# Nanobody mutations at the interface with a dephospho-CoA kinase

The target is the GTP-dependent dephospho-CoA kinase of Methanocorpusculum labreanum.

Target sequence: MLTLPPENRWLFREPFGTVFSDFSMVLPYIEGKIFCTVGDVVTHNALSAGLIPSIGVIDGFTKRSPYLKMPEIQGHILHVTNPAGTITDELIAALRLAMDEIPCVVMVNGEEDLAVLPLTEILPDGAVILYGQPEEGLVICEVNKQLRANAKKLLTYFVSL

Starting nanobody, numbered sequentially along the chain: EVQLLESGGGEVQPGGSLRLSCAASGFTSRSGSMSWYRQAPGKQREWVSIINSRGDTVYAESVKGRFTISRDNAKNTLYLQMSSLRAEDTAVYYCARRYRESDDIFGPAKDYWGQGTLVTVKP

Backbone model:
Amino acid sequence: MLTLPPENRWLFREPFGTVFSDFSMVLPYIEGKIFCTVGDVVTHNALSAGLIPSIGVIDGFTKRSPYLKMPEIQGHILHVTNPAGTITDELIAALRLAMDEIPCVVMVNGEEDLAVLPLTEILPDGAVILYGQPEEGLVICEVNKQLRANAKKLLTYFVSL
Amino acid sequence: EVQLLESGGGEVQPGGSLRLSCAASGFTSRSGSMSWYRQAPGKQREWVSIINSRGDTVYAESVKGRFTISRDNAKNTLYLQMSSLRAEDTAVYYCARRYRESDDIFGPAKDYWGQGTLVTVKP
Repeated sequence: MLTLPPENRWLFREPFGTVFSDFSMVLPYIEGKIFCTVGDVVTHNALSAGLIPSIGVIDGFTKRSPYLKMPEIQGHILHVTNPAGTITDELIAALRLAMDEIPCVVMVNGEEDLAVLPLTEILPDGAVILYGQPEEGLVICEVNKQLRANAKKLLTYFVSL
Repeated sequence: EVQLLESGGGEVQPGGSLRLSCAASGFTSRSGSMSWYRQAPGKQREWVSIINSRGDTVYAESVKGRFTISRDNAKNTLYLQMSSLRAEDTAVYYCARRYRESDDIFGPAKDYWGQGTLVTVKP
């Protein structure tokens, strides 16, 4: 389990990728690609645009949500626990398993926002990670060598427990 | 022909143990993941556990520490070791797999299910 010390949380105030103000601007960047949403709001936005994420990482959806009842999603919802400020081995395992189960949901009991970091290692080149940055908007992260290097650098500020 | 066949169900006392097996046949690749699900009478089918060919595992909270998923890739067989069984574990247990014949992750995929094996935990 990796734990982010409180003194290092400031590193995540900066967007990890390119910021857009509107989800409609994202469509050319994700067409024909694996795209993953991290967070409830960005996931709702994708669904409202008629797009089902390859992997949806969420924490606030009820089991009665139309998303979780879709035929292609039912039976492909992985439940994990991931406390605030952590990246658990369980979360990492679920994200790896989700790649075998696309389209898949990873339902997090806790906080899901740090999943962006392990996803950079798990997803293939050219995949896209979408997340919401409070007060900044929608962030698009294209998985490539530079993004993985940036994620590895950020992971060095975590401590193993 | 693609087939998943569960076995090992039966009646057991509370606190007892059972081992379920699922023989998978007809799949051209042994890569990917396989899952256990269960359905109690009058309830929706629920996910229990999943494992891939690399050995990554995830469990439903209700079974963590009591159930262990494993697979024998050479035999293409999935297992569920159930321990400390409780009345609420009474259900039909299903083996399942989402399978793509192509290496293209956008290619066609199909969900395969076994017919299930009944586990009854009695007083």

All structures and effects on binding described here are computed, not measured.

## 1. G32L/V58L

The double mutation G32L/V58L is computed to be strongly unfavorable, and the starting design remains the parent. In the parent, CDR1 residue G32 grazes target D100, while CDR2 residue V58 rests on target helix residues A93, A94 and L97. The variant cannot be placed reliably on the target. Leucine in place of glycine may crowd or restrict CDR1, but the two mutations are not tested separately.

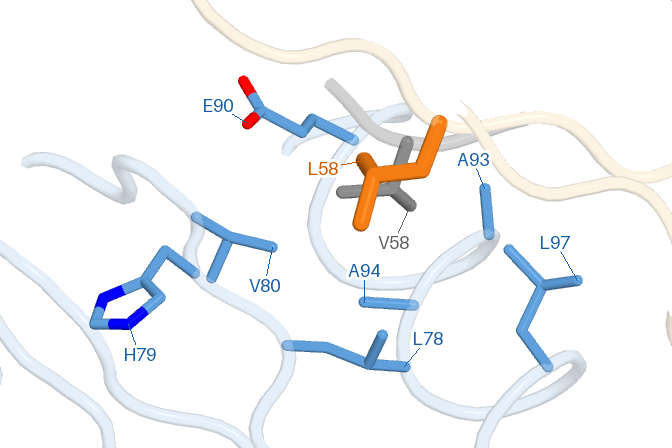
V58L near target L78, V80, E90, A93, A94 and L97, with the old side chain gray, the new one orange and target residues blue. Throughout, dashed lines are the polar contacts of just the one model drawn; only those that persist from model to model count as bonds in the text.

## 2. N52I/D111Q

N52I/D111Q is also computed to be strongly unfavorable and is dropped. The parent's N52, in CDR2, lies against target L97, and its D111, in CDR3, hydrogen-bonds to target H76. Isoleucine removes a polar amide and glutamine replaces a carboxylate with a longer, neutral group. Either could disturb the fit, although the modelled complex is too uncertain to show how.

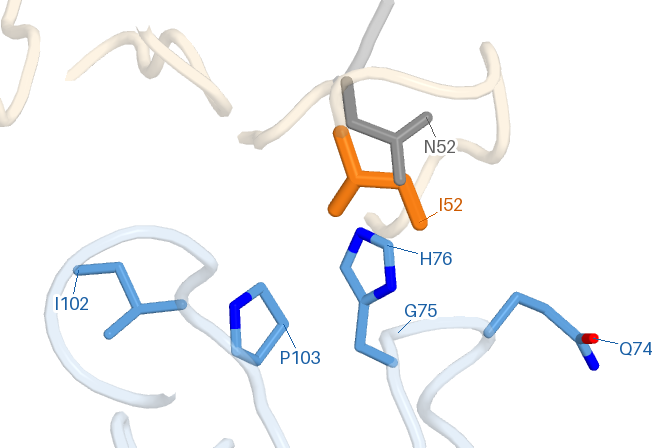
N52I, with the parent overlaid on the new pose and target Q74, G75, H76, I102 and P103 drawn.

## 3. S33A/D56Y/I105P/F106L

The combination S33A/D56Y/I105P/F106L is computed to be favorable and becomes the parent. In CDR2, Y56 replaces the aspartate's salt bridge to target R96 with a hydrogen bond and extends its packing from R96 and L97 to A93. In CDR1, A33 packs against target E101, to which serine donated a hydrogen bond. In CDR3, P105 retains contact with target I34, and L106 keeps target K33 and I34 but loses G32.

Nearby, binder N52 gains a hydrogen bond to target D100, while binder R54 now lies near the like charge of target R96. Broader coverage of the helix by the tyrosine ring plausibly helps, but no single mutation can be credited.

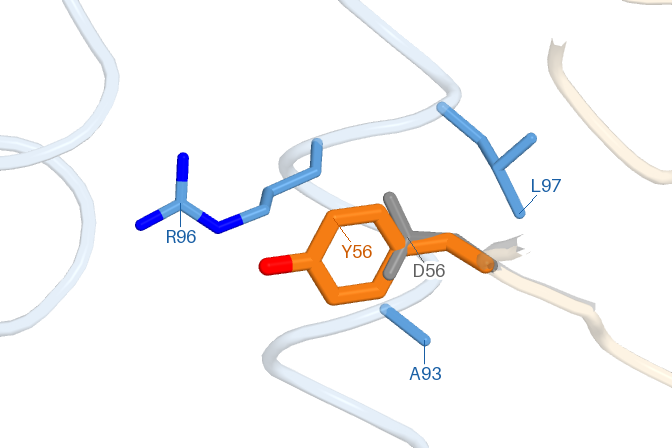
D56Y beside target A93, R96 and L97.

## 4. V58L/E101Y

V58L/E101Y is computed to be favorable, and both mutations are carried forward. Binder V58 contacts target A93, A94 and L97, whereas the longer leucine reaches L78 and V80 on the target strand as well as E90 and A94 on the helix. Binder position 101 makes no steady target contact with either side chain. Better filling between strand and helix is therefore the likelier explanation, which also casts suspicion on G32L in variant 1.

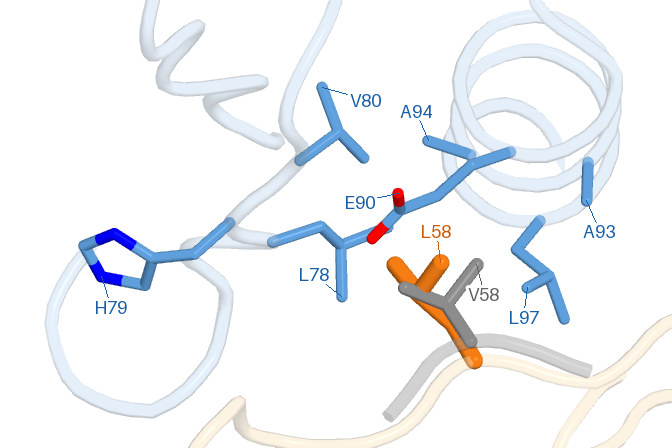
V58L among target L78, H79, V80, E90, A93, A94 and L97.

## 5. S29F/R54E

The computed effect of S29F/R54E is neutral, so the parent is retained. Binder position 29, in CDR1, has no lasting target contact before or after. R54E removes a positive charge near target R96, but the glutamate only brushes that residue and forms no salt bridge. Elsewhere, binder A33 gains packing with target D100, and binder L58 loses target L78.

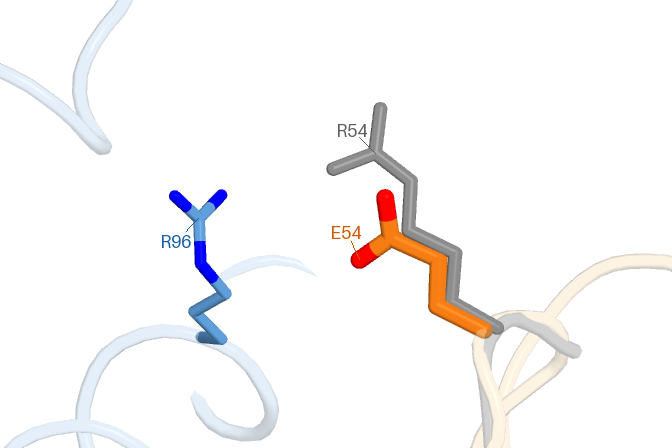
R54E beside target R96.

## 6. I50V/N52Y/Y56E/R98Y

I50V/N52Y/Y56E/R98Y is computed to be highly unfavorable and is discarded, with no dependable binding pose. In the parent, the three CDR2 residues all contact target L97. Binder R98, in CDR3, hydrogen-bonds to target H76 and to the backbone of target E72, E101, I102 and P103. Tyrosine cannot reproduce arginine's array of donors, so losing this network is a plausible cause, alongside the altered CDR2 packing.

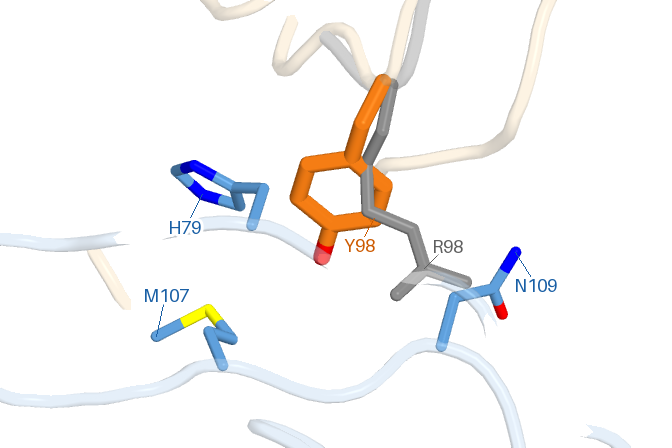
R98Y, with the parent overlaid on the new pose and target H79, M107 and N109 drawn.

## 7. A33N/Y56W/L106I/D111N

A large unfavorable effect is computed for A33N/Y56W/L106I/D111N, and the parent stands. The mutated residues originally contact four target sites: E101, the helix around R96, the K33–I34 loop and H76, respectively. The new contacts are uncertain. Added bulk at binder positions 33 and 56, altered branching at 106 and the lost charge at 111 could each contribute.

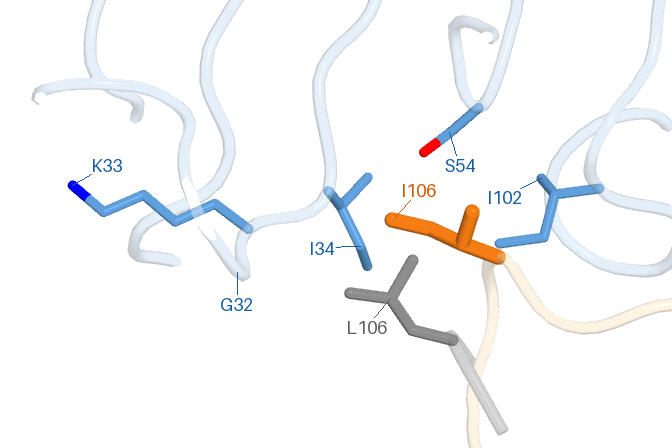
L106I with target G32, K33, I34, S54 and I102.

## 8. T57I/D111H

T57I/D111H is computed to be strongly unfavorable and is not kept. The parent's T57 only skims target A93 and L97, whereas its D111 both hydrogen-bonds to and packs against target H76. No reliable complex emerges for the variant. A third failure involving D111 suggests that the target histidine prefers a compact, negatively charged partner, although an effect of T57I is not excluded.

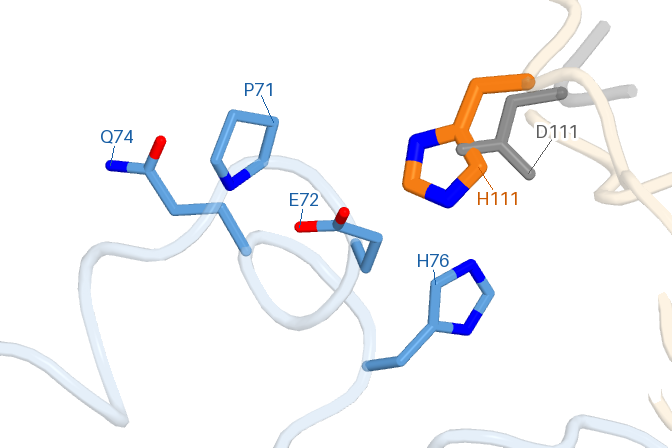
D111H with target P71, E72, Q74 and H76.

## 9. R54E/R98I/P105D/D111P

The variant R54E/R98I/P105D/D111P is computed to be highly unfavorable and is rejected. Its placement on the target is unresolved. Isoleucine and proline cannot supply the side-chain hydrogen bonds that binder R98 and D111 make to target H76, and P105D puts a charge where the parent meets hydrophobic target I34. Because R54E is tolerated in variant 5, these CDR3 mutations are the likelier cause.

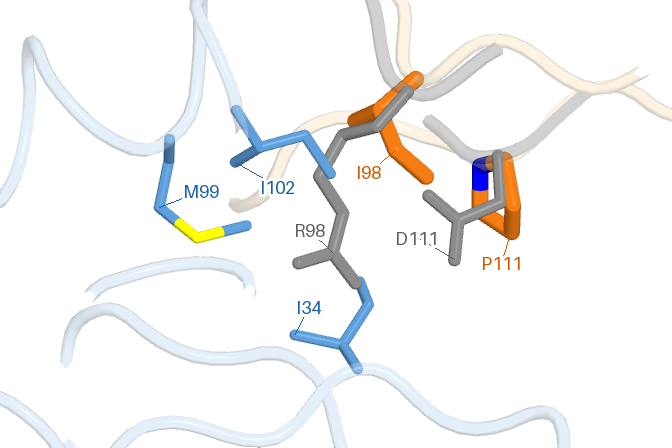
R98I and D111P, with the parent overlaid on the new pose and target I34, M99 and I102 drawn.

## 10. Y56D/L58V

The double reversion Y56D/L58V is computed to be unfavorable, so Y56 and L58 stay. Salt bridges return between binder D56 and target R96 and between binder R54 and target D100. However, valine no longer reaches target L78 and V80, and binder framework residue Y37 loses its packing and backbone hydrogen bond with target G75. The restored charge pairs apparently do not compensate for these losses.

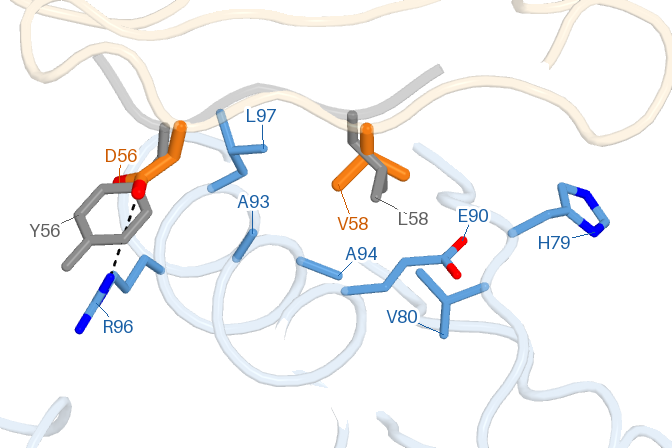
L58V and Y56D with target H79, V80, E90, A93, A94, R96 and L97.

## 11. A33R/Y56W/R100I/L106V

For A33R/Y56W/R100I/L106V, the computed effect is strongly unfavorable, and the parent is unchanged. The mutations enlarge binder A33 beside target E101 and binder Y56 on the target helix. They also replace binder R100, which hydrogen-bonds to the backbone of target I102, and shorten the side chain meeting target K33 and I34. Crowding and lost contacts are both possible, but there is no trustworthy pose to distinguish them.

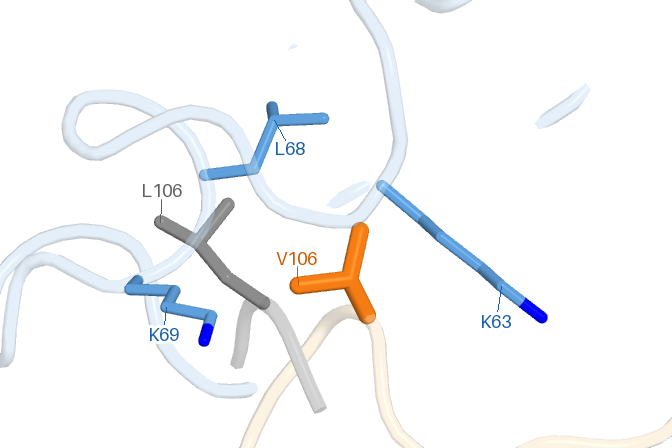
L106V, with the parent overlaid on the new pose and target K63, L68 and K69 drawn.

## 12. Y56W/L58V

Y56W/L58V is computed to be strongly unfavorable and is set aside. It differs from variant 10 only at binder position 56, yet it loses the defined pose that variant retains. Tryptophan thus fares worse than aspartate here, at least alongside V58. The indole may be too large to lie where tyrosine covers target A93, R96 and L97, consistent with variants 7 and 11.

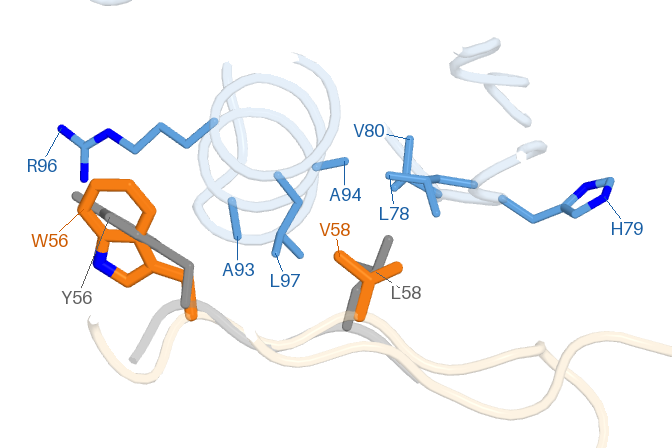
L58V and Y56W with target L78, H79, V80, A93, A94, R96 and L97.

## 13. S29F/R30S/R54E/S102G

S29F/R30S/R54E/S102G is computed to be neutral and is not adopted. Binder positions 29, 30 and 102 make no persistent target contact in either form. As in variant 5, E54 only grazes target R96, binder A33 gains target D100 and binder L58 loses target L78. Adding R30S and S102G thus has little apparent effect.

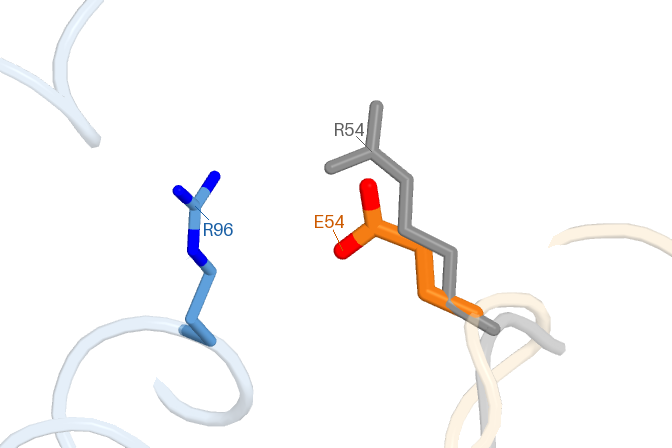
R54E with target R96.

## 14. R54E/D103G

A favorable effect is computed for R54E/D103G, which becomes the parent. The like-charge pairing of binder R54 with target R96 disappears, but E54 makes no steady target contact, nor does CDR3 position 103 before or after. Relief of repulsion or greater loop freedom may help. The contacts do not settle the cause, since R54E also occurs in two neutral variants.

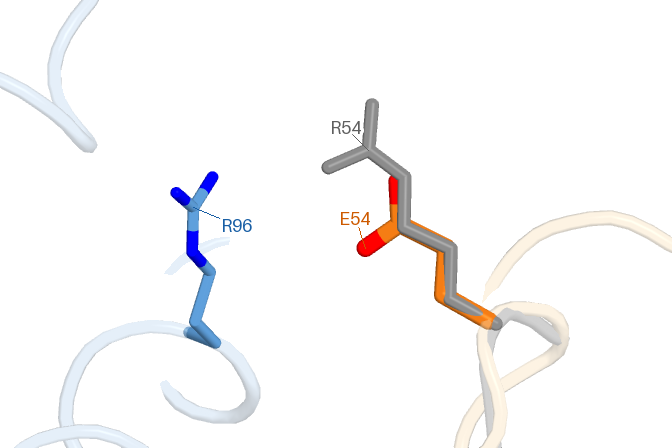
R54E shown relative to target R96.

## 15. A33S/L106F

A33S/L106F is computed to make little difference, and the parent is kept. Binder S33 regains its hydrogen bond to target E101 and packs against D100. Binder F106 keeps target I34 and exchanges K33 for S54, M99, I102 and P124, while binder P105 loses its contact with I34. This broader aromatic contact brings no net predicted gain, suggesting that both pairs of side chains fit adequately.

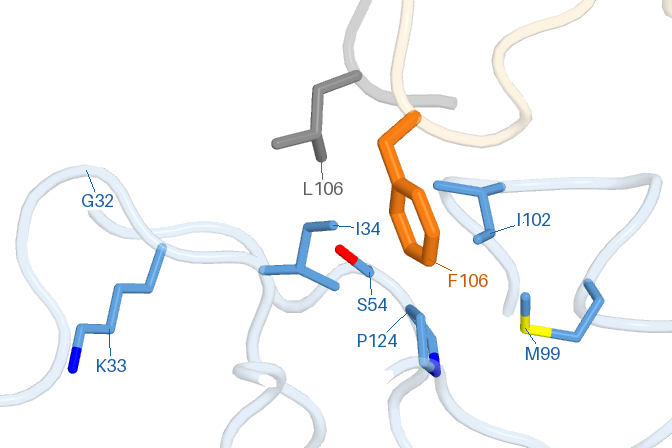
L106F with target G32, K33, I34, S54, M99, I102 and P124.

## 16. R30S/G103D

No appreciable change is computed for R30S/G103D, leaving the parent in place. Neither position engages the target steadily, although binder Y56 gains a hydrogen bond to target R96 and binder R100 gains packing with target I102. Tolerance of the restored aspartate argues against G103 alone explaining the gain in variant 14.

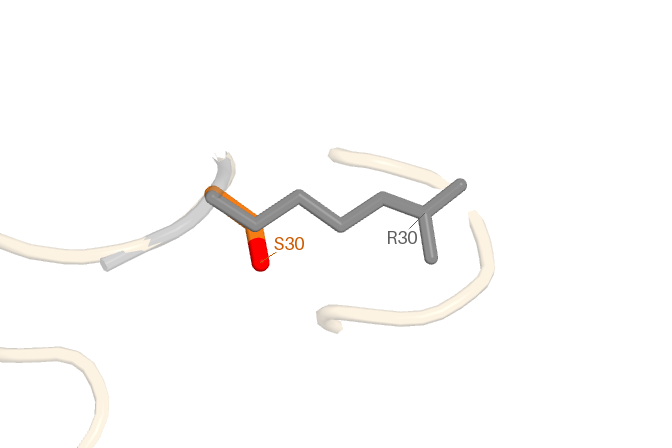
R30S, with no target residue close enough to be drawn.

## 17. Y56I/L106H

Y56I/L106H is computed to be neutral and is not carried forward. Like tyrosine, binder I56 covers target A93, R96 and L97, suggesting that nonpolar packing matters more here than aromaticity. Binder H106 retains packing with target K33 and I34 and adds hydrogen bonds to their backbone. These may be offset at binder R98, which loses packing with target E101 and its hydrogen bond to target I102.

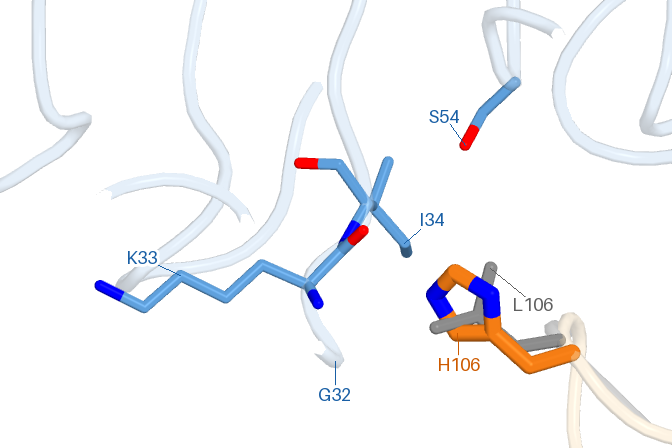
L106H with target G32, K33, I34 and S54.

## 18. S29F/R30S/Y99E/A109P

S29F/R30S/Y99E/A109P is computed to be strongly unfavorable and is dropped. None of the original residues contacts the target steadily, and only P109 gains a partner, target P103. Binder I50 loses target L78, binder R98 loses its hydrogen bond to target I102, and binder E61 approaches the like charge of target E90. Since S29F and R30S are tolerated earlier, Y99E or A109P may distort CDR3 and shift the interface.

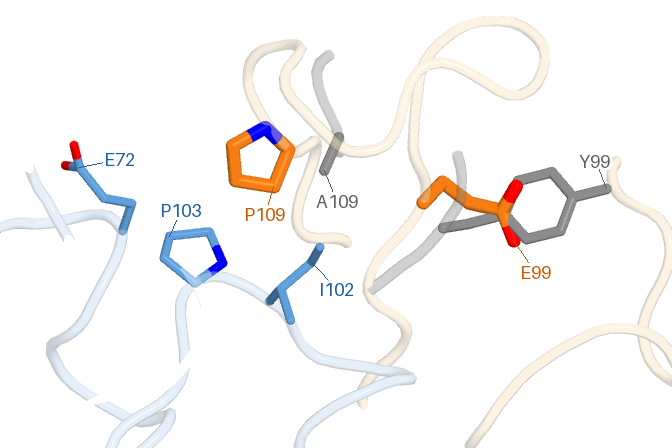
A109P and Y99E with target E72, I102 and P103.

## 19. A33S/E54R/Y56D/L106F

Together, the reversions A33S/E54R/Y56D/L106F are computed to be strongly unfavorable, and the parent is retained. Binder S33 hydrogen-bonds to target E101, and F106 lies against target K33 and I34. Binder R54 and D56 recover salt bridges to target D100 and R96, but binder Y37 loses target G75 and L58 loses target L78. Because A33S/L106F alone is neutral, the penalty appears to come from adding E54R/Y56D. As in variant 10, these charge pairs accompany poorer contact elsewhere.

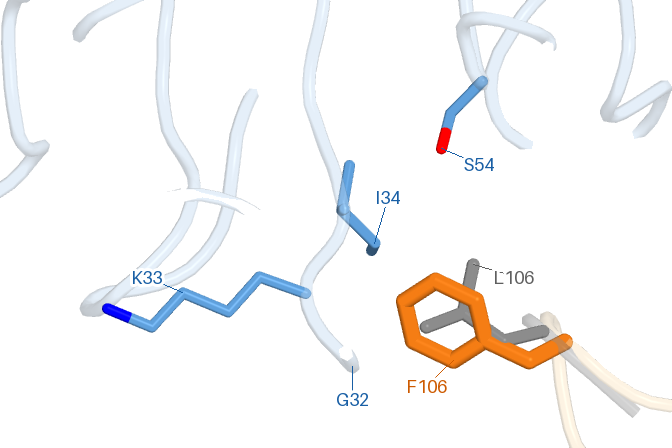
L106F with target G32, K33, I34 and S54.

## Final design and target preferences

The best design is variant 14, which carries S33A/R54E/D56Y/V58L/E101Y/D103G/I105P/F106L. It is computed to be far more favorable than the starting nanobody, and its interface is predicted with confidence.

Final sequence: EVQLLESGGGEVQPGGSLRLSCAASGFTSRSGAMSWYRQAPGKQREWVSIINSEGYTLYAESVKGRFTISRDNAKNTLYLQMSSLRAEDTAVYYCARRYRYSGDPLGPAKDYWGQGTLVTVKP

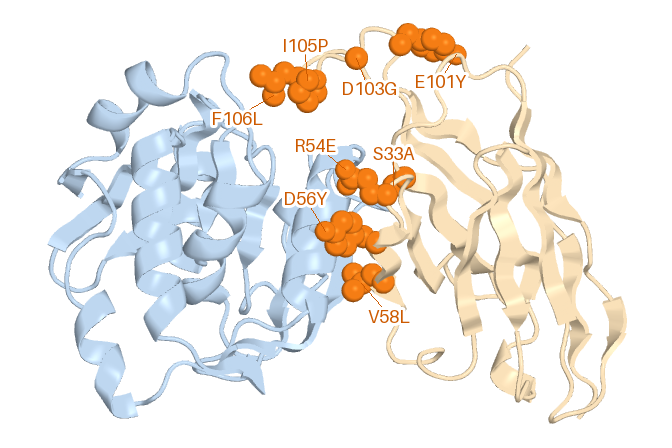
The final complex, with the target pale blue, the binder pale orange and side chains that differ from the start as orange spheres.

The predictions favor nonpolar coverage of the target helix around A93 and L97 and of the adjacent strand at L78 and V80. The binder supplies this through I50, leucine at 58 and tyrosine at 56, where isoleucine also appears acceptable. Around this patch, binder N52 and Y37 hydrogen-bond to target D100 and G75, and binder K64 forms a salt bridge with target E90.

In CDR3, the predictions favor keeping R98 and R100 as donors to the target backbone and D111 as the partner of target H76, although none is mutated alone. Binder P105 and L106 cover target I34, and position 106 also accommodates phenylalanine or histidine in the combinations tested. In CDR1, small residues are preferred: glycine at 32 and alanine or serine at 33.

The predictions disfavor tryptophan at binder position 56, trading CDR2 packing for the D56 and R54 salt bridges, and combining glutamate at 99 with proline at 109, even though the residues they replace have no steady contact with the target.